User: How can an antibody grip a site where exposed leucines and aromatic rings lie beside lysines, aspartates and asparagines? The target is an archaeal DUF91 domain-containing protein.

Target sequence: MIKAKLIKHDRYVKELVSLIRPNYDSISTHIFLSNNKRVIGEIDIVAEKNGKIDVFEVKCSYRIYKARQQLRKIKKYLDKPINNFFFYCGSANLLHLINI

Starting Fv: VH: EVKLLESGGGLVQPGGSLKLSCAASGFTFKNYAMNWVRQAPGKGLEWIGEINIDGSKTNYTPSLKDKFIISRDNAKNTLYLQMIKVRSEDTALYYCVREESPLIPFDSWGQGTLVTVSA VL: QAVVTQESALTTSPGETVTLTCRSSTGAVTTFNFANWVQEKPDHLFTGLIGGTSNRLPGVPARFSGSLIGDKAALTITGAQTEDEAIYFCALTYNRLWVFGGGTKLTVL

Structure prediction before any mutation:
């Protein structure tokens, strides 16, 4: 169950990267989030366009509250200003711009 | 308050060149990507292109890429549009437009500057 | 060569709810077209309303909302006001390129 969910999650991350790549200058995946040199989490996708950063949280199912919680953590701890926060539901192929 | 003020429009003959300016104030210009959009008389809007925050990268509507050069001077808070070998169909109001954030490119607009191309 | 199509004109009355639509020639409009909505008032006064399909830009009245309805992007004005009489443009992105619709003239009588 956990291994299959991680494989499915990584597939959805790759799908989303493919879908958004034409709109961004650069994309990084699986970025570690740190607090005083301790890893406290992982960012699924960081994308840069025109010198500005968007962040994408990927879930297999429509877990929007969980995604919003993770995005708030990223906003709090990432040492760069983030312009847009997105939630992608892989099973629904649905992307939401999240207001945080 | 975001202010964008285009200038440099006027009458130009077919085949001529013209450089439009957009003076920006009320925000940190160097932190925002910018766009040019035009509107021919009685017509809708046409996106010309965009420029990133430091001016190192531009992107244009493919049919227009050889007609225009977008540039910026962050020290002067100014966006530019160089028009090359203008034709009568280039007669339009030209708008300077701020990109609020990635994929939200049209939040704040200038008043436009009119370019008229006639023999 | 994507074509973005909007109603040419719509008429509503103060207090009514009106929905403007934005159709793509390439197929259904999705969240990956990142629909934006822009208002043009006389004379050529342009203001951004909605970005990212549904995100209201700062200062935009709450009566304006963006969504996807069926195969189209939609701008809904809930409780139209006389000052909402304007031309409304949508814009869709296709691989970083932006294409505007032809605009919808909204009359509020």
């Amino acid at each position: 169950m956990i291994k299959a969910k991680l494989i499915k999650h990584d597939r959805y991350v790759k799908e989303l990267v493919s879908l958004i790549r034409p709109n961004y200058d650069s994309i990084s995946t699986h970025i570690f989030l740190s607090n005083n040199k301790r890893v406290i989490g992982e960012i699924d996708i960081v994308a840069e366009k025109n010198g500005k950063i968007d962040v994408f949280e990927v879930k297999c199912s429509y877990r929007i509250y969980k995604a919003r919680q993770q995005l708030r953590k990223i906003k709090k701890y990432l040492d760069k200003p983030i312009n847009n926060f997105f939630f992608y539901c892989g099973s629904a192929n649905l992307l939401h711009l999240i207001n945080i | 308050e975001v202010k964008l003020l285009e200038s440099g429009g006027g009458l130009v003959q077919p085949g001529g060149s013209l450089k439009l300016s957009c003076a920006a104030s009320g925000f940190t210009f160097k932190n925002y990507a910018m766009n040019w959009v035009r509107q021919a008389p009685g017509k809708g809007l046409e996106w010309i292109g965009e420029i990133n925050i430091d001016g190192s990268k531009t992107n244009y509507t493919p049919s227009l890429k050889d007609k225009f050069i977008i540039s910026r001077d962050n020290a002067k808070n100014t966006l530019y549009l160089q028009m090359i070998k203008v034709r009568s169909e280039d007669t339009a109001l030209y708008y300077c437009v701020r990109e609020e954030s990635p994929l939200i490119p049209f939040d704040s607009w200038g008043q436009g500057t009119l370019v008229t191309v006639s023999a | 060569q994507a074509v973005v199509t909007q109603e040419s004109a719509l008429t509503t009355s103060p207090g009514e709810t009106v929905t403007l639509t934005c159709r793509s020639s390439t197929g259904a409009v999705t969240t990956f077209n990142f629909a934006n909505w822009v208002q043009e008032k006389p004379d050529h006064l342009f203001t951004g309303l909605i970005g990212g399909t549904s995100n209201r830009l700062p200062g935009v009245p709450a009566r304006f909302s963006g969504s996807l309805i069926g195969d189209k992007a939609a701008l809904t004005i809930t409780g139209a006001q006389t000052e909402d009489e304007a031309i409304y443009f949508c814009a869709l992105t296709y691989n970083r390129l932006w294409v505007f619709g032809g605009g919808t003239k909204l009359t509020v009588l």

Expert: It has to cover the greasy surface while offering partners to the polar groups it takes out of water. All effects on binding described here, like the structures, are computed predictions and not laboratory measurements. HC and LC mark the antibody's heavy and light chains, each numbered sequentially.

User: What does LC Thr93Ile, in CDR-L3, do as a first step?

Expert: Predicted binding is improved. Threonine only grazes target Asn23, whereas isoleucine rests against it, so the larger branched side chain probably fills the space better. The change enters the parent sequence, on which the next step builds.

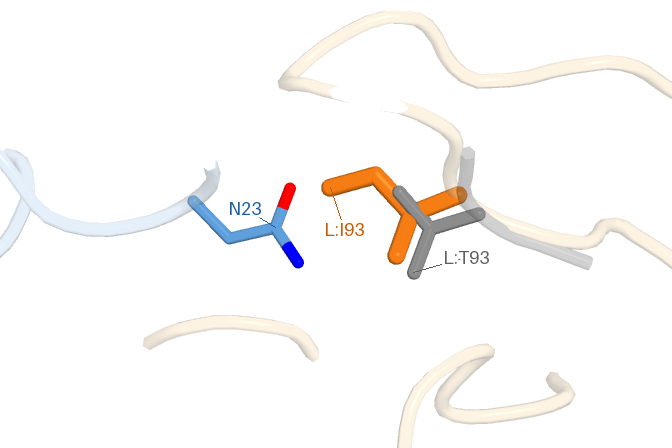
LC Thr93Ile beside target Asn23, with the old side chain gray, the new one orange and the target blue. Throughout, dashed lines are the polar contacts of just the one model drawn; the text goes by what most predictions agree on, which may be fewer bonds.

User: What about LC Asn55Gln, in CDR-L2?

Expert: The predicted effect is strongly negative, so asparagine stays. Both amides lie against target Leu97, and the contacts do not explain the cost of the extra methylene.

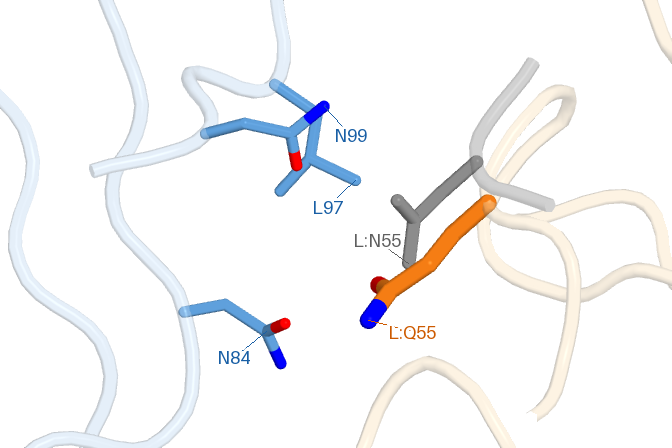
LC Asn55Gln with target Asn84, Leu97 and Asn99.

User: And LC Asn55Leu?

Expert: This is predicted to be very harmful and is dropped. Leucine keeps the contact with target Leu97, but backbone hydrogen bonds disappear between HC Ile53 and target Asn50, and between HC Pro102 and target Asn84. Since a longer amide and a hydrocarbon both fare badly, asparagine's size and polarity may matter together.

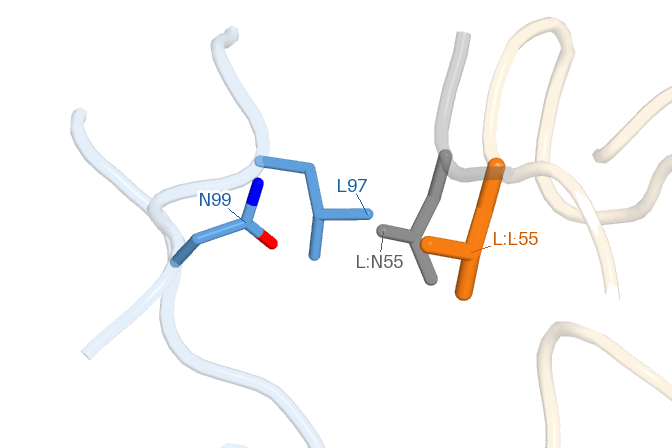
LC Asn55Leu with target Leu97 and Asn99.

User: How does LC Gly52Pro fare in the same loop?

Expert: The design is more likely to bind, by the model, and proline joins the parent sequence. Glycine hardly reaches target Leu97, while the proline ring sits against both that residue and target Phe86. It plausibly helps by covering this hydrophobic strand surface, and may also stiffen the loop.

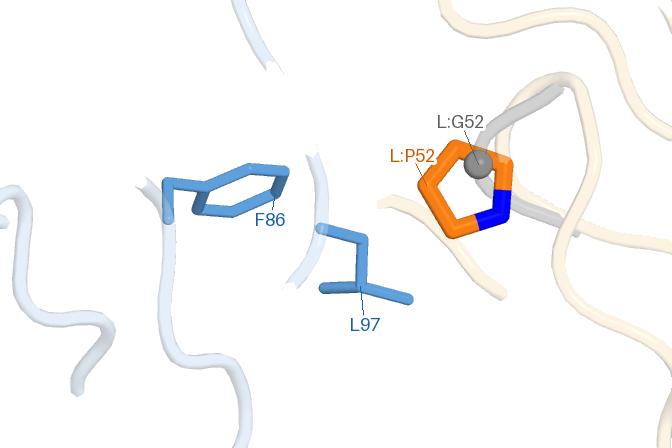
LC Gly52Pro with target Phe86 and Leu97.

User: What happens with LC Arg96Tyr, in CDR-L3?

Expert: Predicted binding is reduced, so arginine remains. Arginine forms a salt bridge with target Asp25 and hydrogen bonds with target Asn23 and Asn50, whereas tyrosine merely brushes target Pro22. That polar network seems to outweigh arginine's closeness to the like-charged target Lys49.

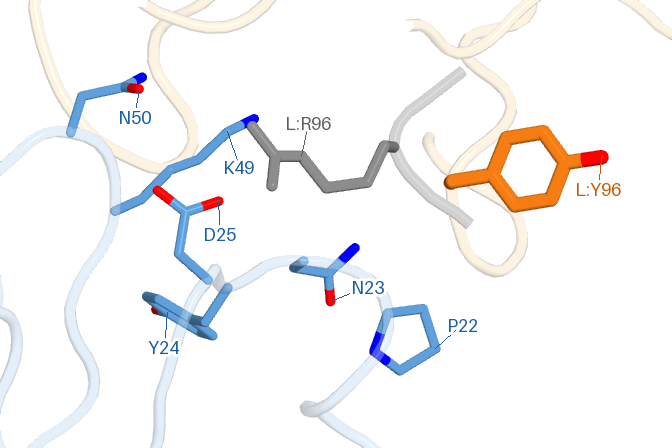
LC Arg96Tyr with target Pro22, Asn23, Asp25, Lys49 and Asn50.

User: And HC Glu99Val, in CDR-H3?

Expert: The design is much less likely to bind, by the model, and the change is discarded. Glutamate pairs with the charge of target Lys49 and hydrogen bonds to target Asn50. Valine's side chain can do neither and finds no lasting contact.

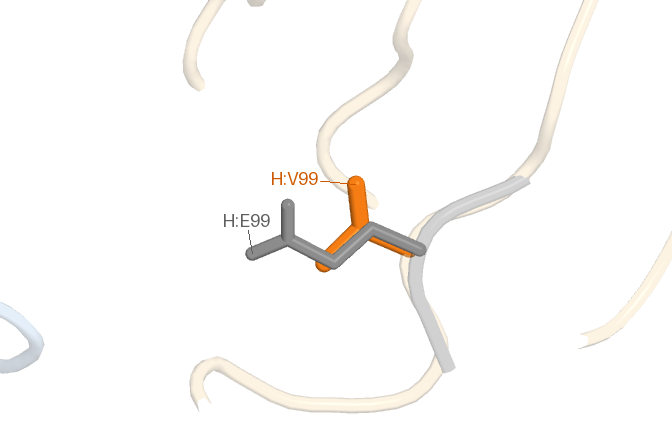
HC Glu99Val, with the old binder laid onto the new pose and no target residue near enough to draw.

User: What does LC Trp98Phe do in CDR-L3?

Expert: Predicted binding is sharply reduced, so tryptophan stays. It only skims target Lys49, and phenylalanine has no stable contact. Packing is also lost elsewhere, including HC Ala33 against target Asn50 and LC Ile93 against target Asn23, which suggests that the large indole supports the surrounding loops.

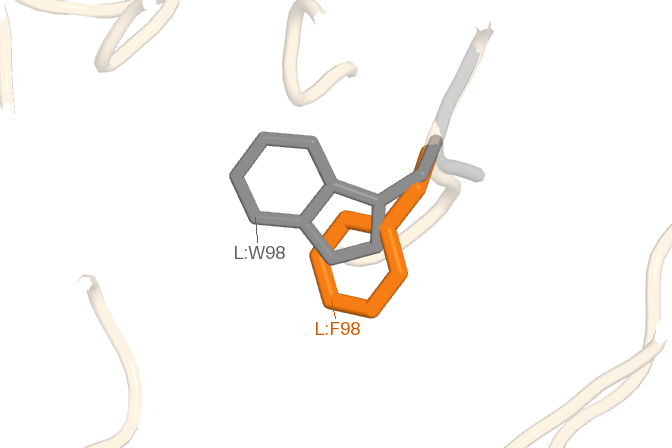
LC Trp98Phe, with the old binder overlaid on the new pose and no target residue within drawing range.

User: How about HC Pro102Leu, in CDR-H3?

Expert: It is predicted to be very harmful, and proline is retained. Proline nestles among target Lys49, Lys52, Asp54 and Asn83. Leucine keeps the backbone hydrogen bond to target Asn84 but trades target Lys52 and Asn83 for Tyr24. The salt bridge from HC Glu99 to target Lys49 also goes, so the ring may hold the loop in shape for its neighbors.

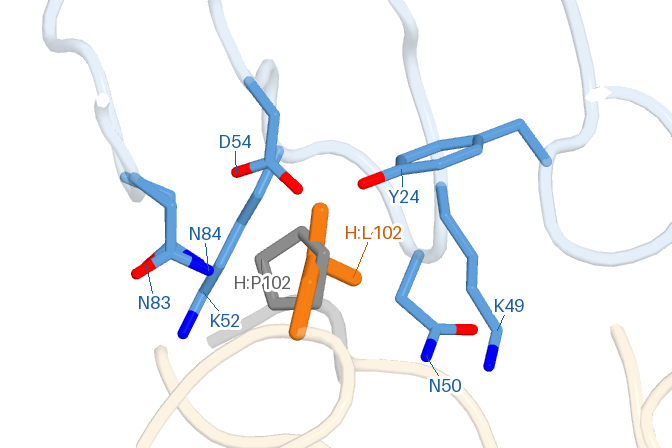
HC Pro102Leu with target Tyr24, Lys49, Lys52, Asp54, Asn83 and Asn84.

User: What comes of HC Glu99Asn?

Expert: The predicted effect is strongly negative, leaving glutamate in place. The shorter, neutral asparagine loses the salt bridge to target Lys49 and scarcely meets target Asn50. Taken with valine, this implies that the position needs charge, reach or both.

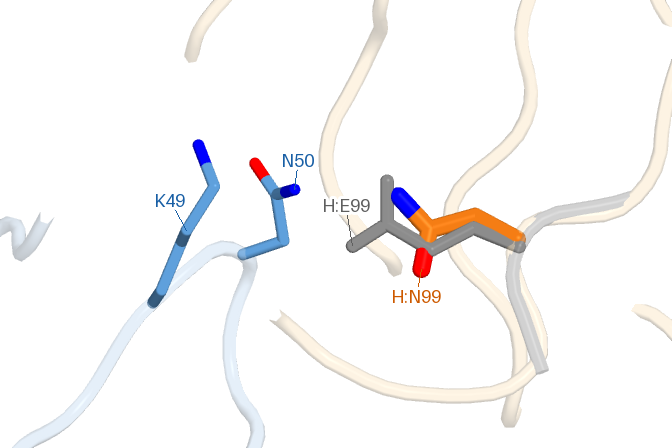
HC Glu99Asn with target Lys49 and Asn50.

User: And HC Leu103Arg, further along that loop?

Expert: By the model, this design is far less likely to bind, so leucine stays. Leucine leans on the ring of target Tyr24, while the arginine variant cannot be placed with confidence. A long, charged side chain may suit this spot poorly, but that is conjecture.

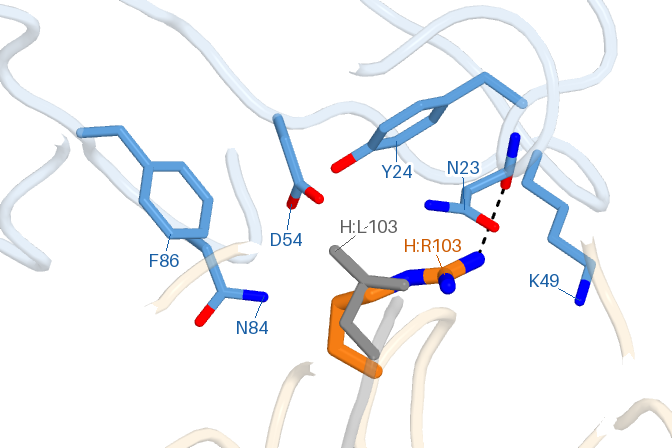
HC Leu103Arg with target residues including Tyr24, Lys49, Asp54 and Phe86.

User: What does HC Ala33Gly do in CDR-H1?

Expert: It is predicted to be helpful and becomes part of the parent sequence. Alanine presses on target Asn50, which glycine hardly touches, and other contacts go too, including LC Asn55 against target Leu97. The contacts do not account for the gain.

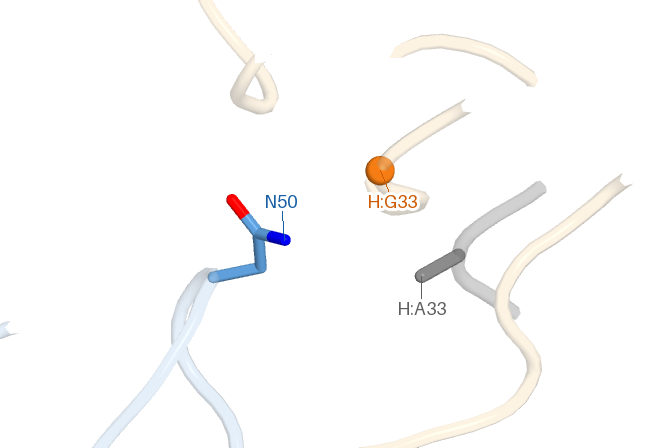
HC Ala33Gly with target Asn50.

User: How does HC Ser101Gly fare in CDR-H3?

Expert: Predicted binding is about unchanged, and the parent sequence keeps serine. Serine rests on target Asn83, while glycine just grazes it and target Lys52. HC Pro102 picks up the contact with target Asn83, perhaps compensating.

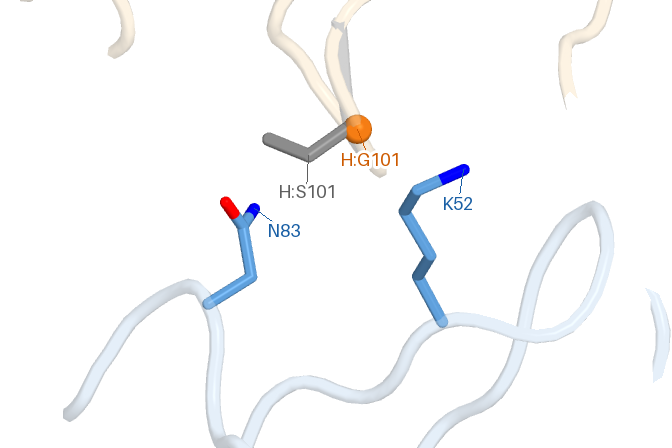
HC Ser101Gly with target Lys52 and Asn83.

User: What about HC Tyr32Phe, in CDR-H1?

Expert: This is predicted to be harmless, but brings no clear gain and is not kept. Either ring only brushes target Lys52, so the hydroxyl appears to contribute little.

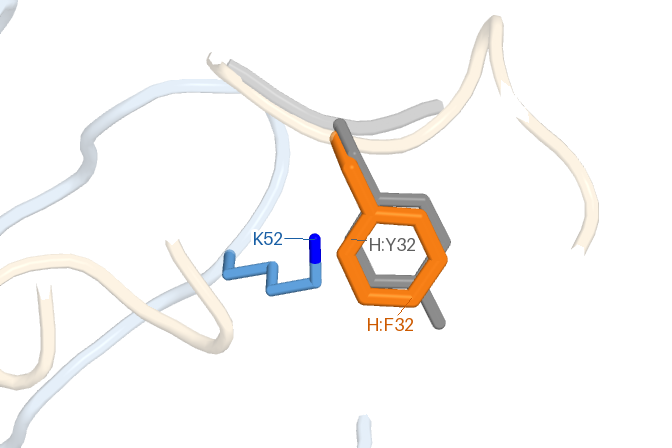
HC Tyr32Phe with target Lys52.

User: And LC Phe34Met, in CDR-L1?

Expert: The predicted effect is roughly neutral, and phenylalanine remains. Its ring covers target Phe86 and Leu95, whereas methionine meets only the former. New contacts, including a hydrogen bond from LC Asn55 to target Asn84, may offset the loss.

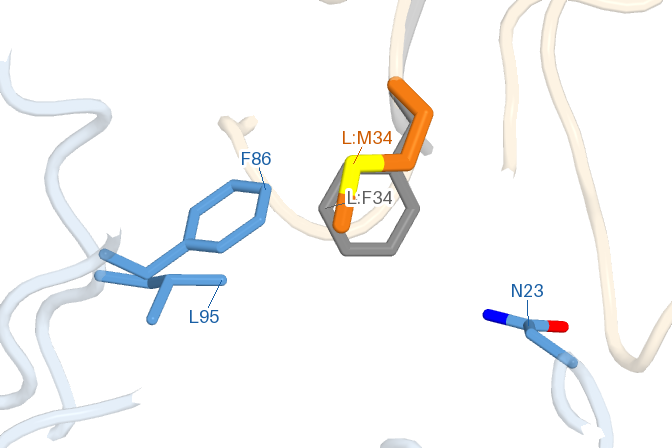
LC Phe34Met with target Asn23, Phe86 and Leu95.

User: What does LC Pro52Gly, a return to the starting residue, do now?

Expert: Predicted binding is greatly reduced, so proline stays. In this parent sequence it lies against target Asn84 and Leu97, and glycine leaves only a faint touch on the latter. HC Pro102 also loses its backbone hydrogen bond to target Asn84. The proline thus appears to matter with HC Gly33 present as well.

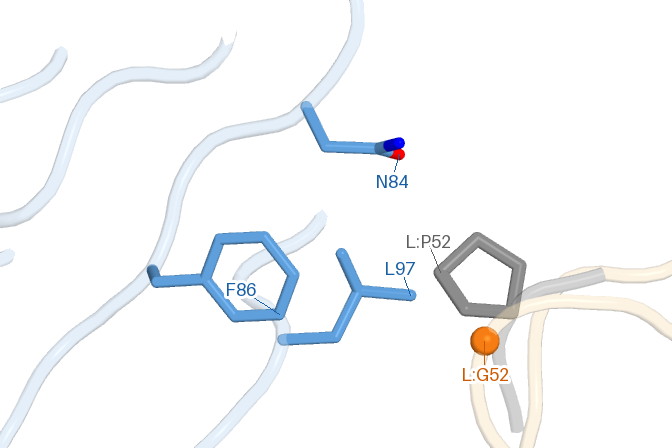
LC Pro52Gly with target Asn84, Phe86 and Leu97.

User: Which design comes out best overall?

Expert: The one carrying HC Ala33Gly and LC Gly52Pro/Thr93Ile. Its predicted binding is much improved over the start, and its interface is modelled with confidence.

Its sequence: VH: EVKLLESGGGLVQPGGSLKLSCAASGFTFKNYGMNWVRQAPGKGLEWIGEINIDGSKTNYTPSLKDKFIISRDNAKNTLYLQMIKVRSEDTALYYCVREESPLIPFDSWGQGTLVTVSA VL: QAVVTQESALTTSPGETVTLTCRSSTGAVTTFNFANWVQEKPDHLFTGLIGPTSNRLPGVPARFSGSLIGDKAALTITGAQTEDEAIYFCALIYNRLWVFGGGTKLTVL

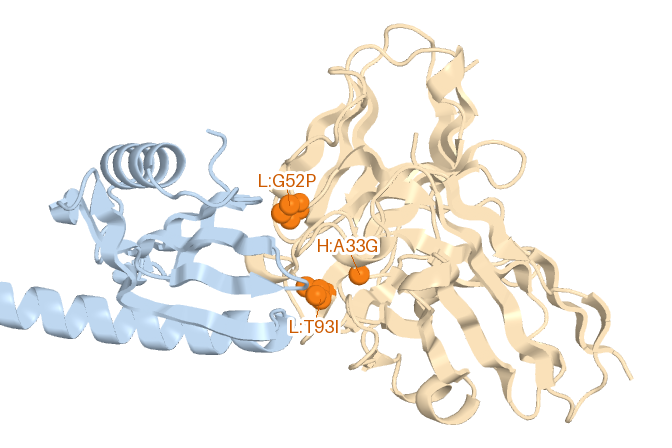
The whole final complex, with the target pale blue, the binder pale orange and side chains that differ from the start as orange spheres.

User: So what does this target want from a binder?

Expert: The predictions favor nonpolar cover for its hydrophobic face. LC Phe32 lies against target Leu16, Leu19, Ile20, Tyr88 and Leu95, though no step tests it. LC Phe34, or methionine there, covers target Phe86, and LC Pro52 covers target Leu97. LC Ile93 adds packing at target Asn23, and HC Leu103 at target Tyr24 and Phe86.

On the polar side, they favor complementary charges: HC Glu99 and the untested HC Glu50 for target Lys49, and LC Arg96 for target Asp25. They also prefer the rigid HC Pro102, the bulky LC Trp98, the short amide of LC Asn55, and glycine over alanine at HC position 33.

HC Tyr32 and HC Ser101 tolerate the small trims tried. What the predictions disfavor is removing the tested salt bridges, replacing either proline, putting arginine at HC position 103, or assuming that a residue with little direct contact is free to change.